Substitutions in a minibinder against a DDE superendonuclease family protein

The most distinctive feature of this site is a phenylalanine on a target strand, flanked by residues whose backbone can pair with a strand from a binder. Beside it lies a helical surface that is mostly nonpolar, with a tyrosine, leucines, valines and alanines. The target is a DDE superendonuclease family protein from Pseudomonadota, and the sequence used may be one domain of it.

Target sequence: MLERAQWYAHAARDVLREYVVEQLGERDAVLIVDETGFVKKGQHSVGVQRQYSGTAGRIENSQIGVFLCYVGRGGSAFIDRELYVPKVWTDDRMRCEAAGIPESVEFATKPQIARSMLERVLDAGVPCGWVTGDGVYGGDRHLRLWLESRDQSFV

The binder is an 88-residue minibinder.

Starting binder sequence: QKPLKAADLYFAVINNKKTGRSIVIPIYVTVYDDDDDDDDDSFVVVFSVYVFDPNGTIINSKVEVVEVDDDDEFDRFLERLRKVLRKL

Here is the predicted structure of the unmutated complex.
Amino acid sequence: MLERAQWYAHAARDVLREYVVEQLGERDAVLIVDETGFVKKGQHSVGVQRQYSGTAGRIENSQIGVFLCYVGRGGSAFIDRELYVPKVWTDDRMRCEAAGIPESVEFATKPQIARSMLERVLDAGVPCGWVTGDGVYGGDRHLRLWLESRDQSFV
Amino acid sequence: QKPLKAADLYFAVINNKKTGRSIVIPIYVTVYDDDDDDDDDSFVVVFSVYVFDPNGTIINSKVEVVEVDDDDEFDRFLERLRKVLRKL
């Protein structure tokens, strides 16, 4: 039920990615991994917790998403996003059920989410010269080793 | 629509330097409990396209609402989405 809606949304996302590549695809394009936080006042927004927010410059009650951007000489586009669900949420099945989070959602770190998103894009054959991200992603050894294992340049 | 069981939003924003145009494509997938006796849910997909010129003026737009009952209808929606995008 909820997983089918997610599957449909993912299929539509993939069609949009195909269109972006059709319009902007180039061999030397850059994939940018980044995150952004949204300060929240309540405890009911999915993935909310007190955590560091780069936007606020301090620890706040916030919700975080991981994003992929595709940038080339012909332009730029947002091509993917994924919500970060903190471990305090994935360890609390009752809270997740109340918020509509499927049982299949397991904890993943932000770099693991980024790897999942990058793997999907690169396996689809999206032309990419470079992957880049800030210190959270660029400093993650497992993400770097994975990118190296597939001969994908990164910063 | 009632009751809403789930929703997911995806979008693309495409900035094309060659034409100076920006394209914003939100897709909203919603699931409703239709209150019948079986375990089938209704899926509603709202897909929108907005094309902006370099000055930020909308020069093309389309909004389509599709109720989807099964995977075959969804696949046909995806093909229609591809056709709309190719005409931009």

The phenylalanine is the target's Phe78. In the starting model, the binder's first strand runs alongside target residues 76 to 81, and its C-terminal helix and second strand cover target helix residues such as Ala12, Leu16 and Tyr19. Every structure and every binding outcome below was predicted by computation; none was measured.

1. The first variant combined three substitutions: Ala12→Glu and Asn16→Thr on the first strand, and Leu85→Thr on the C-terminal helix. Ala12 had packed against the target's Leu16, Asn16 had lightly touched Gly74, and Leu85 had packed on Tyr19 while its backbone hydrogen-bonded to that residue. For the three together, predicted binding to the target was lower, so the starting design remained the running best. The variant could not be placed reliably on the target, so its new contacts cannot be read. Glutamate would probably set a charge near nonpolar Leu16, and threonine is smaller than leucine, but the trial does not separate the three effects.

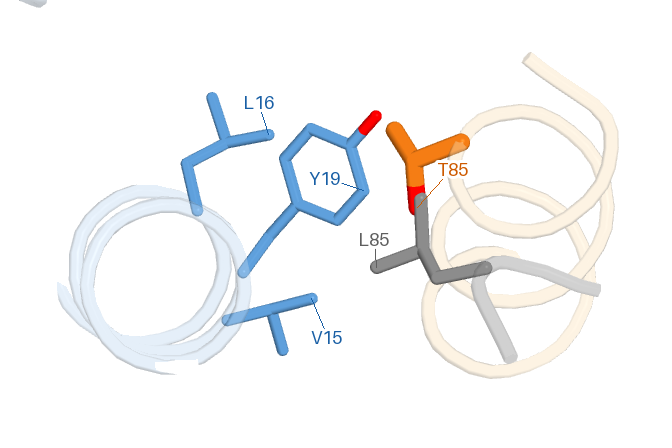
Close-up of Leu85→Thr, with the old side chain in gray, the new one in orange and the target's Val15, Leu16 and Tyr19 in blue. Here and below, any dashes link polar atoms that lie close in one sampled model; the discussion ignores those that don't recur across predictions.

2. The next variant changed only Leu85, this time to glycine. The leucine had the same contacts as before: packing on the target's Tyr19 and a hydrogen bond to it from the binder's backbone. With Leu85→Gly in place, binding to the target was predicted to be much weaker than for the running best, which stayed unchanged. Again no dependable placement emerged. Glycine has no side chain to cover Tyr19, and that missing nonpolar bulk is the likely problem.

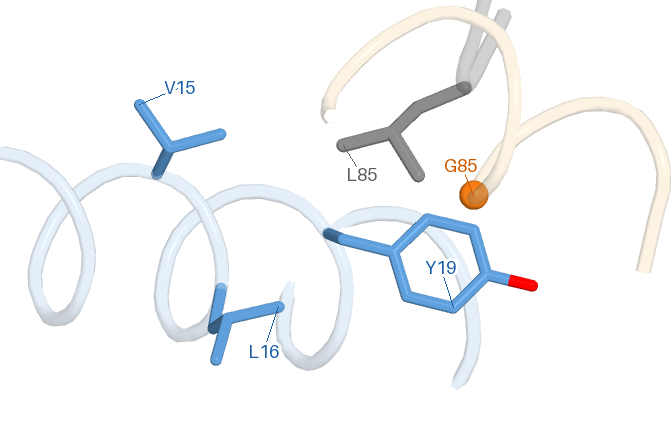
Close-up of Leu85→Gly, with the target's Val15, Leu16 and Tyr19.

3. Val13→Asn fell in the middle of the first strand. Val13 had packed on the target's Phe78 and paired with it, backbone to backbone. The predicted binding outcome, with the running best as the point of comparison, was a wash, and the substitution was not kept. Asn13 preserved both the pairing and the packing, although elsewhere Ile25 lost Tyr19 and Val29 lost Ala9. The preserved backbone pairing may be why a polar side chain was tolerated here.

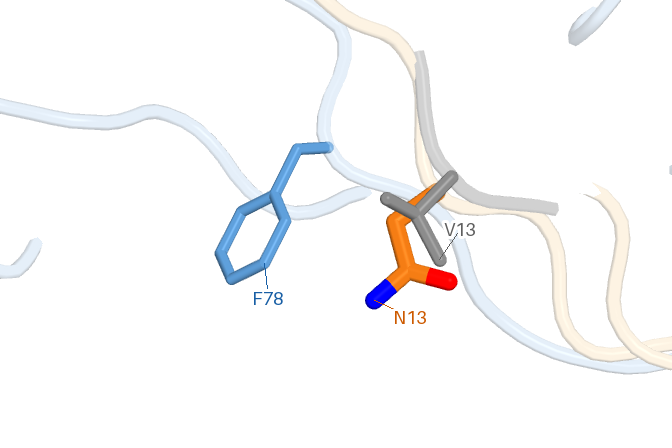
Close-up of Val13→Asn, with the target's Phe78.

4. Lys17→Gln changed the loop that follows the first strand. The lysine had packed on the target's Gly74 and Gly75, and its backbone had paired with that of Gly74. For Lys17→Gln, predicted binding to the target was steady, and the running best stood. Gln17 kept the pairing and the contact with Gly74 but lost the one with Gly75. Since glycines carry no charge for the lysine to answer, giving up its positive charge probably cost little.

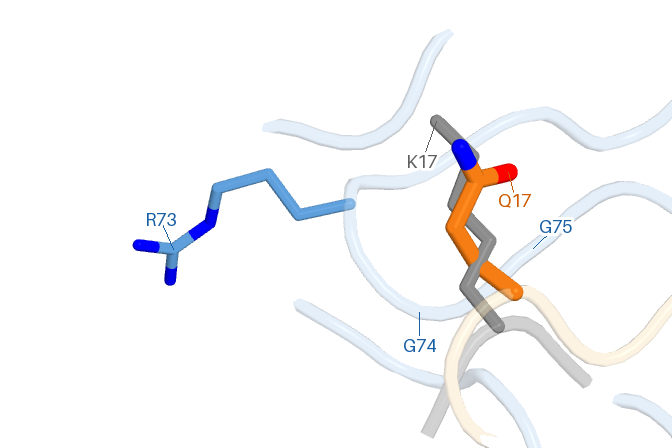
Close-up of Lys17→Gln, with the target's Arg73, Gly74 and Gly75.

5. Lys5→Tyr lay near the start of the first strand, where the lysine had made only slight contact with the target's Leu2. With Lys5→Tyr in place, binding to the target was predicted to be about the same as for the running best, and the tyrosine was not carried forward. Tyr5 did pack on Leu2, as a large aromatic side chain can, but this added contact brought no predicted advantage.

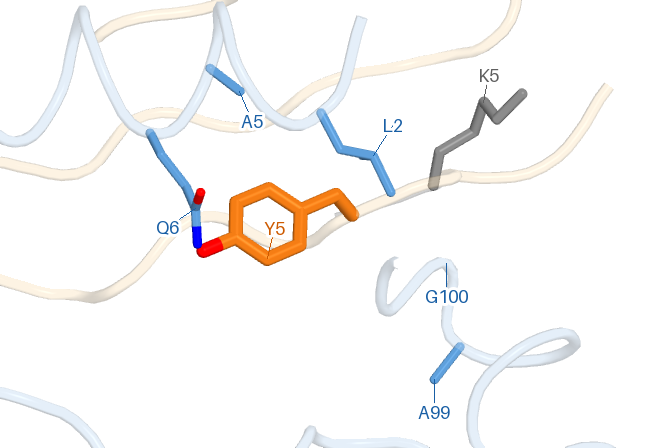
Close-up of Lys5→Tyr, with the old binder laid onto the new pose and the target's Leu2, Ala5, Gln6, Ala99 and Gly100 shown.

6. Another triple variant brought together Pro26→Glu on the second strand, Asp41→Pro in a loop and Val45→Arg on the third strand. Asp41 had packed on the target's Met1, while Pro26 and Val45 had no lasting target contact. The predicted binding outcome, with the running best as the point of comparison, was a gain, so all three were carried forward. Pro41 still packed on Met1, Arg45 now packed on Tyr8, and Glu26 remained out of contact. Ile23 also gained Tyr19 and Asp71 gained Trp7, while Val29 lost Ala9. The longer arginine probably helped reach Tyr8, but the credit cannot be divided among the three.

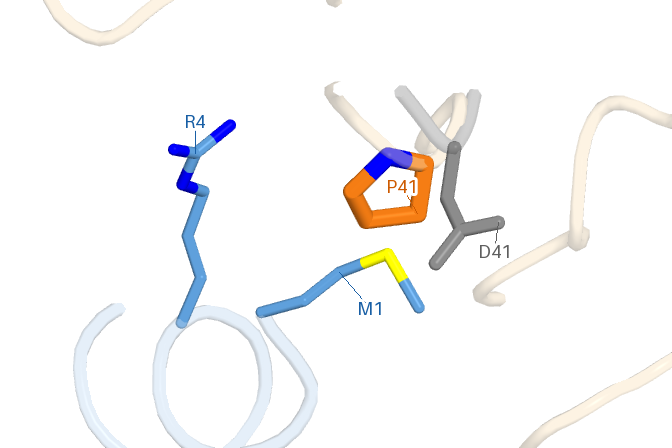
Close-up of Asp41→Pro, with the old binder laid onto the new pose and the target's Met1 and Arg4 shown.

7. Ala6→Leu enlarged a small residue on the first strand that had only grazed the target's Gly100. For Ala6→Leu, predicted binding to the target was much lower, and the substitution was dropped. The binder shifted, leaving Leu6 in light contact with His44, Ser45 and Val46. Leu81 gained Ala12 and Leu85 gained Leu16, but Ile25 lost Tyr19, Pro41 lost Met1 and Phe43 lost Arg4. The likeliest reading is that the bulkier side chain did not suit the original placement.

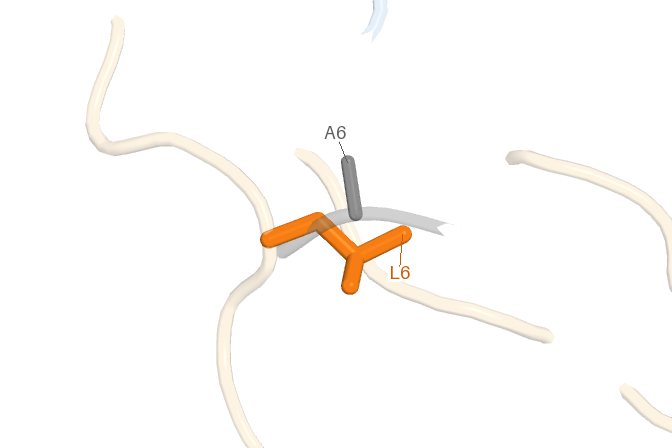
Close-up of Ala6→Leu, with the old binder laid onto the new pose and no target residue near enough to be drawn.

8. Tyr10→Pro also changed the first strand. In the running best, Tyr10 packed on the target's Ala9. With Tyr10→Pro in place, binding to the target was predicted to be about the same as for the running best, which was retained. Pro10 had no lasting contact and the pose moved. Asp8 lost its salt bridge with Arg81, and Phe43 exchanged Arg4 and Tyr8 for Met1. These contacts do not explain why the losses cost so little.

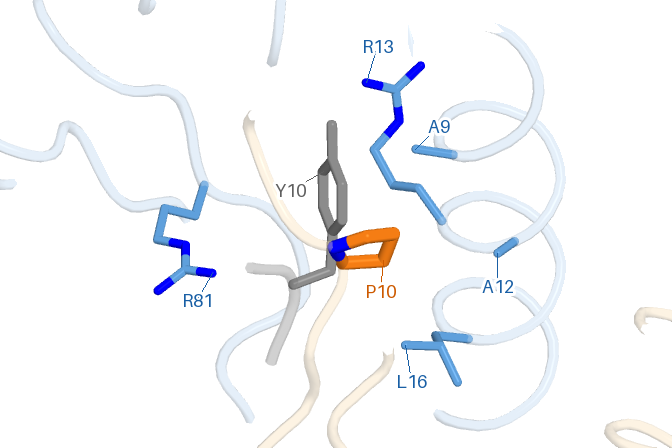
Close-up of Tyr10→Pro, with the target's Ala9, Ala12, Arg13, Leu16 and Arg81.

9. Ile14→Ala trimmed a first-strand side chain that had packed on four target residues: Tyr19, Val20, Leu24 and Ala77. The predicted binding outcome, with the running best as the point of comparison, was a large loss, and the isoleucine stayed. The variant had no trustworthy placement from which to read contacts. Alanine is probably too small to fill the space among these largely nonpolar neighbors.

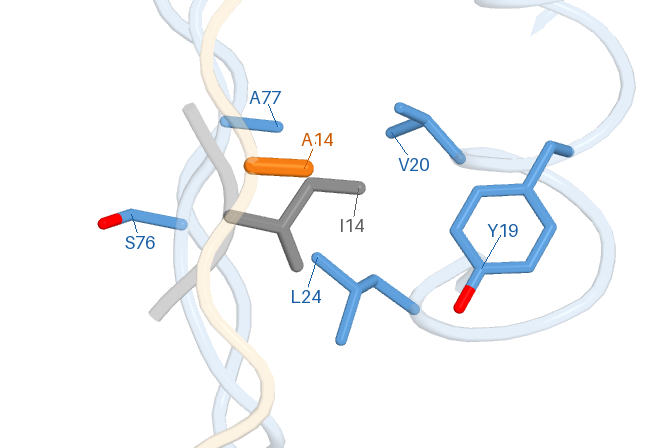
Close-up of Ile14→Ala, with the target's Tyr19, Val20, Leu24, Ser76 and Ala77.

10. Ser48→Leu put a larger, nonpolar side chain on the third strand, at a position without lasting target contact. For Ser48→Leu, predicted binding to the target was lower, and the serine was retained. Leu48 made no steady contact either, and the only recorded change was that Asp71 lost Trp7. The contacts give no clear reason for the result.

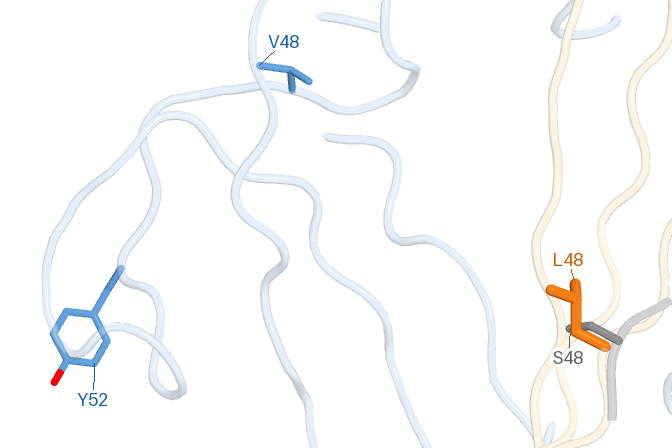
Close-up of Ser48→Leu, with the target's Val48 and Tyr52.

11. Ala12→Thr returned to the first-strand residue that packed on the target's Leu16. With Ala12→Thr in place, binding to the target was predicted to be stronger than for the running best, and the threonine was carried forward. Its side chain hydrogen-bonded to the backbone of Phe78 and also packed on that residue. In exchange, Val13 lost its backbone pairing with Phe78, and Asp71 lost Trp7. A small side chain with a hydroxyl group probably suits this spot because it can form a hydrogen bond without adding much bulk.

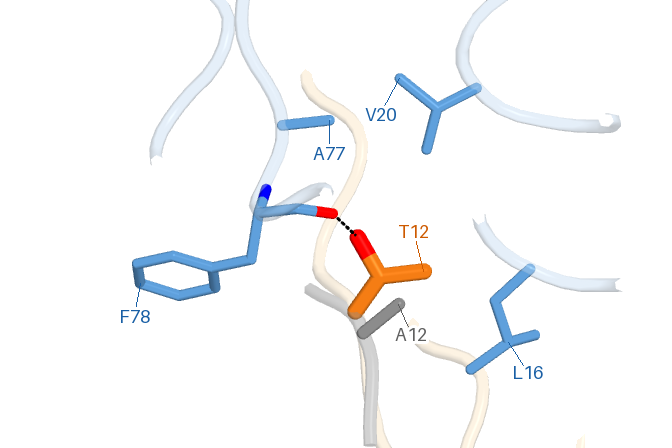
Close-up of Ala12→Thr, with the target's Leu16, Val20, Ala77 and Phe78.

12. Phe74→Glu replaced an aromatic residue on the C-terminal helix with an acidic one. Phe74 had packed on the target's Trp7, Tyr8 and Ala11. The predicted binding outcome, with the running best as the point of comparison, was a gain, and Glu74 joined the running best. Glu74 itself only brushed Ala11, but the pose shifted. Leu9 packed on Ala9, the Tyr10 side chain hydrogen-bonded to the backbone of Asp80, and Val13 regained its pairing with Phe78. Asp8 lost its salt bridge with Arg81, Thr12 its packing on Phe78, and Ile25 its contact with Tyr19. The new first-strand contacts may have outweighed the lost aromatic ones, though glutamate's own contacts do not account for the gain.

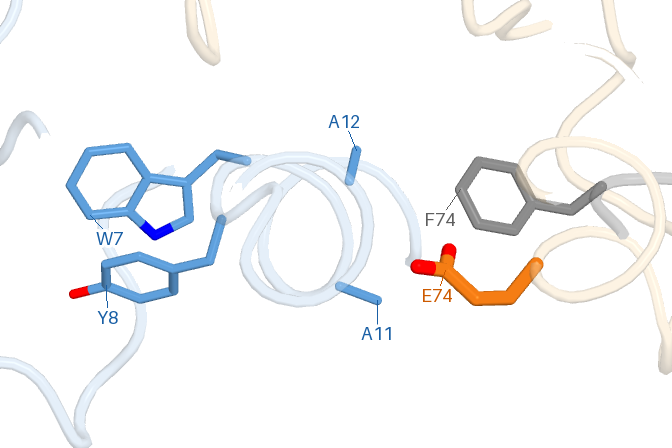
Close-up of Phe74→Glu, with the target's Trp7, Tyr8, Ala11 and Ala12.

13. Asn15→Leu altered a first-strand residue that paired through its backbone with the target's Ser76 and made a further hydrogen bond to it. For Asn15→Leu, predicted binding to the target was steady, and the asparagine was kept. Leu15 retained the backbone pairing but not the additional hydrogen bond. Val29 and Phe43 both gained Gln6, while Phe43 lost Met1. The surviving backbone pairing probably cushioned the loss of a polar side chain.

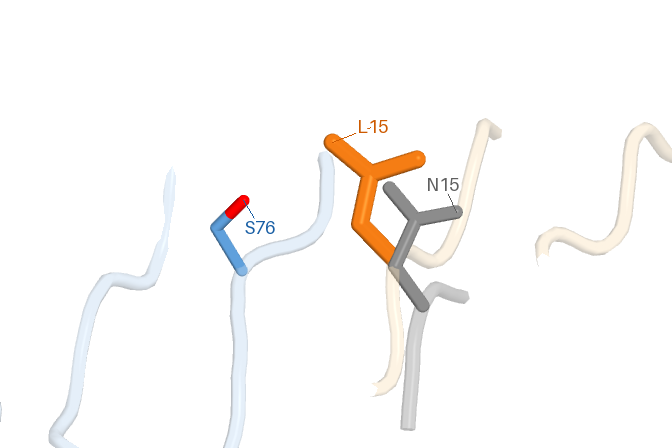
Close-up of Asn15→Leu, with the target's Ser76.

14. Phe11→Pro removed a first-strand aromatic that had packed on the target's Phe67, Phe78 and Arg81. With Phe11→Pro in place, binding to the target was predicted to be weaker than for the running best, so Phe11 remained. Pro11 packed on Arg81 and hydrogen-bonded to it through its backbone, but no longer packed on either phenylalanine. The pose shifted: Ile27 gained Leu16 and Phe43 gained Leu2, whereas Leu9 lost Ala9, and Tyr10 lost both Leu16 and a hydrogen bond to the backbone of Ile79. Losing an aromatic partner for Phe67 and Phe78 is a plausible cause.

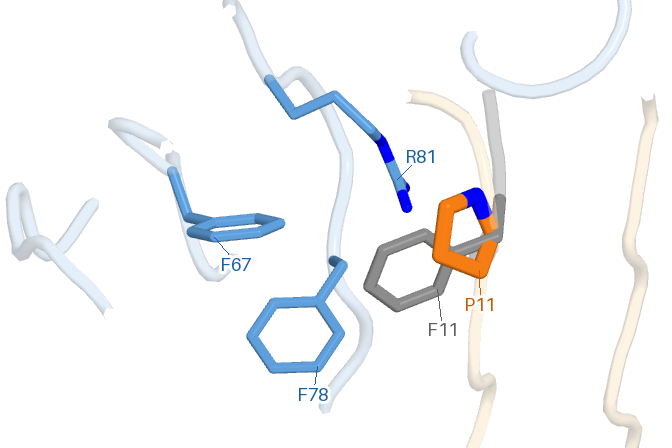
Close-up of Phe11→Pro, with the target's Phe67, Phe78 and Arg81.

15. Glu73→Met exchanged a charged residue for a nonpolar one on the C-terminal helix, where the glutamate had no steady target contact. The predicted binding outcome, with the running best as the point of comparison, was a wash, and Glu73 stayed. Met73 also remained out of steady contact, while the Arg45 side chain gained a hydrogen bond to the backbone of Tyr8. A residue that does not meet the target would be expected to have little direct influence.

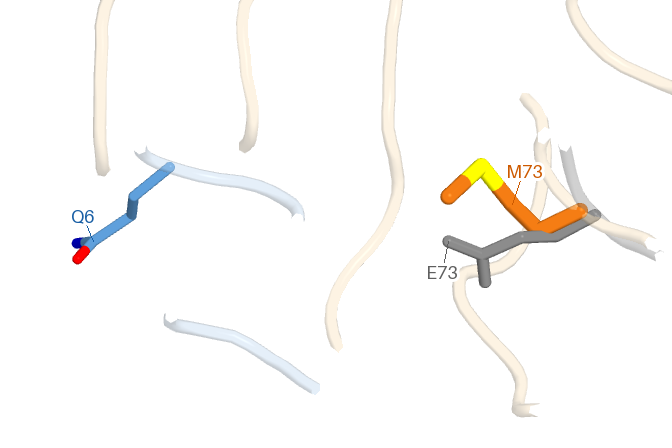
Close-up of Glu73→Met, with the target's Gln6.

16. Asn15→Thr tested a smaller polar residue at the position facing the target's Ser76, where asparagine had both the backbone pairing and the extra hydrogen bond. For Asn15→Thr, predicted binding to the target was steady, and the running best did not change. Thr15 kept the pairing and lost the extra bond, Thr12 gained packing on Phe78, and Phe43 lost Met1. As with leucine, the retained backbone pairing probably explains the tolerance.

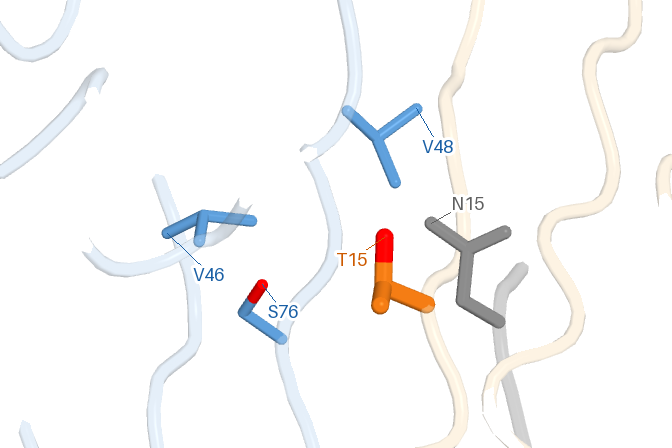
Close-up of Asn15→Thr, with the target's Val46, Val48 and Ser76.

17. A third triple variant joined Lys5→Tyr and Phe11→Ile on the first strand with Arg82→Ala on the C-terminal helix. Lys5 had no steady contact, Phe11 packed on the target's Phe67, Phe78 and Arg81, and Arg82 packed on Val15. With all three in place, binding to the target was predicted to be much weaker than for the running best, and none was kept. In a shifted pose, Tyr5 packed on His44, Ala98 and Ala99, but Ile11 only skimmed Phe78 and Ala82 only skimmed Val15. Asp8 regained its salt bridge with Arg81, Thr12 gained Phe78 and Ile27 gained Leu16; Leu9 lost Ala9, Phe43 lost Met1 and Leu85 lost Leu16. The loss of Phe11's aromatic ring may have contributed, but the share of each substitution is unresolved.

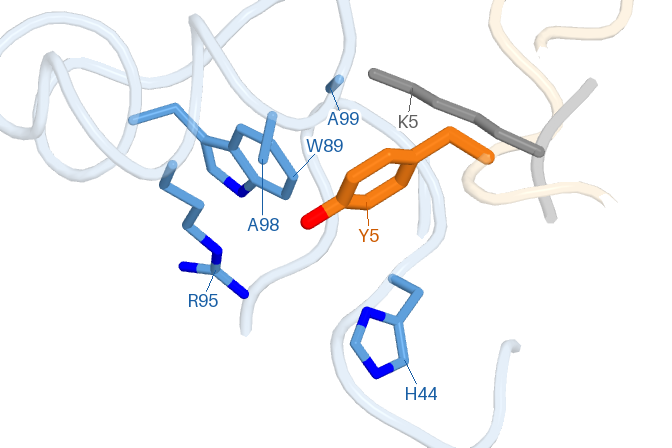
Close-up of Lys5→Tyr, with the old binder laid onto the new pose and the target's His44, Trp89, Arg95, Ala98 and Ala99 shown.

18. Lys17→Met revisited the loop residue that packed on the target's Gly74 and Gly75 and paired with the backbone of Gly74. The predicted binding outcome, with the running best as the point of comparison, was a wash, and the lysine was retained. Met17 kept all of those contacts, and the Arg45 side chain gained a hydrogen bond to the backbone of Ala5. The unchanged local contacts fit the result, and suggest that a positive charge is not required here.

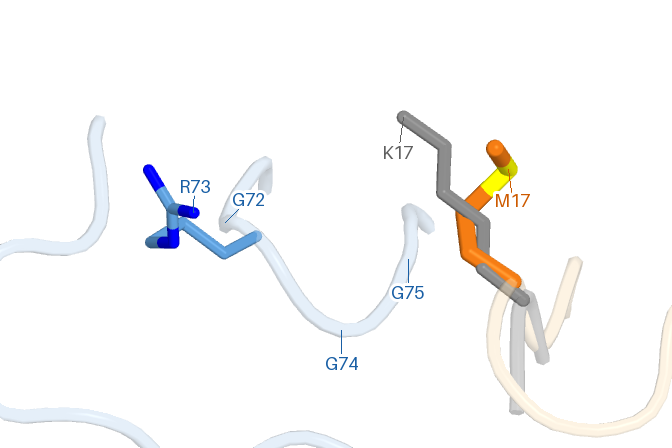
Close-up of Lys17→Met, with the target's Gly72, Arg73, Gly74 and Gly75.

The overall best was therefore the variant from trial 12, which carries Ala12→Thr, Pro26→Glu, Asp41→Pro, Val45→Arg and Phe74→Glu. It was predicted to bind far better than the starting design, with a confidently modelled interface.

Final binder sequence: QKPLKAADLYFTVINNKKTGRSIVIEIYVTVYDDDDDDDDPSFVRVFSVYVFDPNGTIINSKVEVVEVDDDDEEDRFLERLRKVLRKL

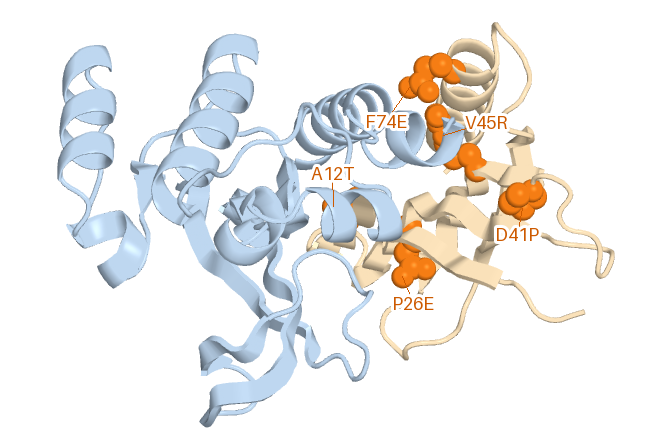
The whole final complex, with the target in pale blue, the binder in pale orange and the side chains that differ from the start as orange spheres.

What this target wants from a binder, as far as the predictions go, is a first strand that pairs with target residues 76 to 81 and a nonpolar face over the neighboring helices. They favor a bulky nonpolar residue at binder position 14, against Tyr19, Val20, Leu24 and Ala77, and leucine at position 85, against Leu16 and Tyr19. They favor phenylalanine at position 11, near Phe67 and Phe78: proline alone was worse, while the isoleucine result is clouded by its companions. Position 12 favors a small residue able to hydrogen-bond, as threonine does with the backbone of Phe78; glutamate there was tried only within a losing group.

Positions 13, 15 and 17 appear more forgiving of side-chain changes, provided the backbone pairing survives. Glutamate at 74 was favored over phenylalanine, so more aromatic contact is not always better. The trio at 26, 41 and 45 is best kept together, since its parts were never separated. The predictions advise against shrinking positions 14 or 85, enlarging Ala6, or putting leucine at position 48, though the reason for that last result remains unclear.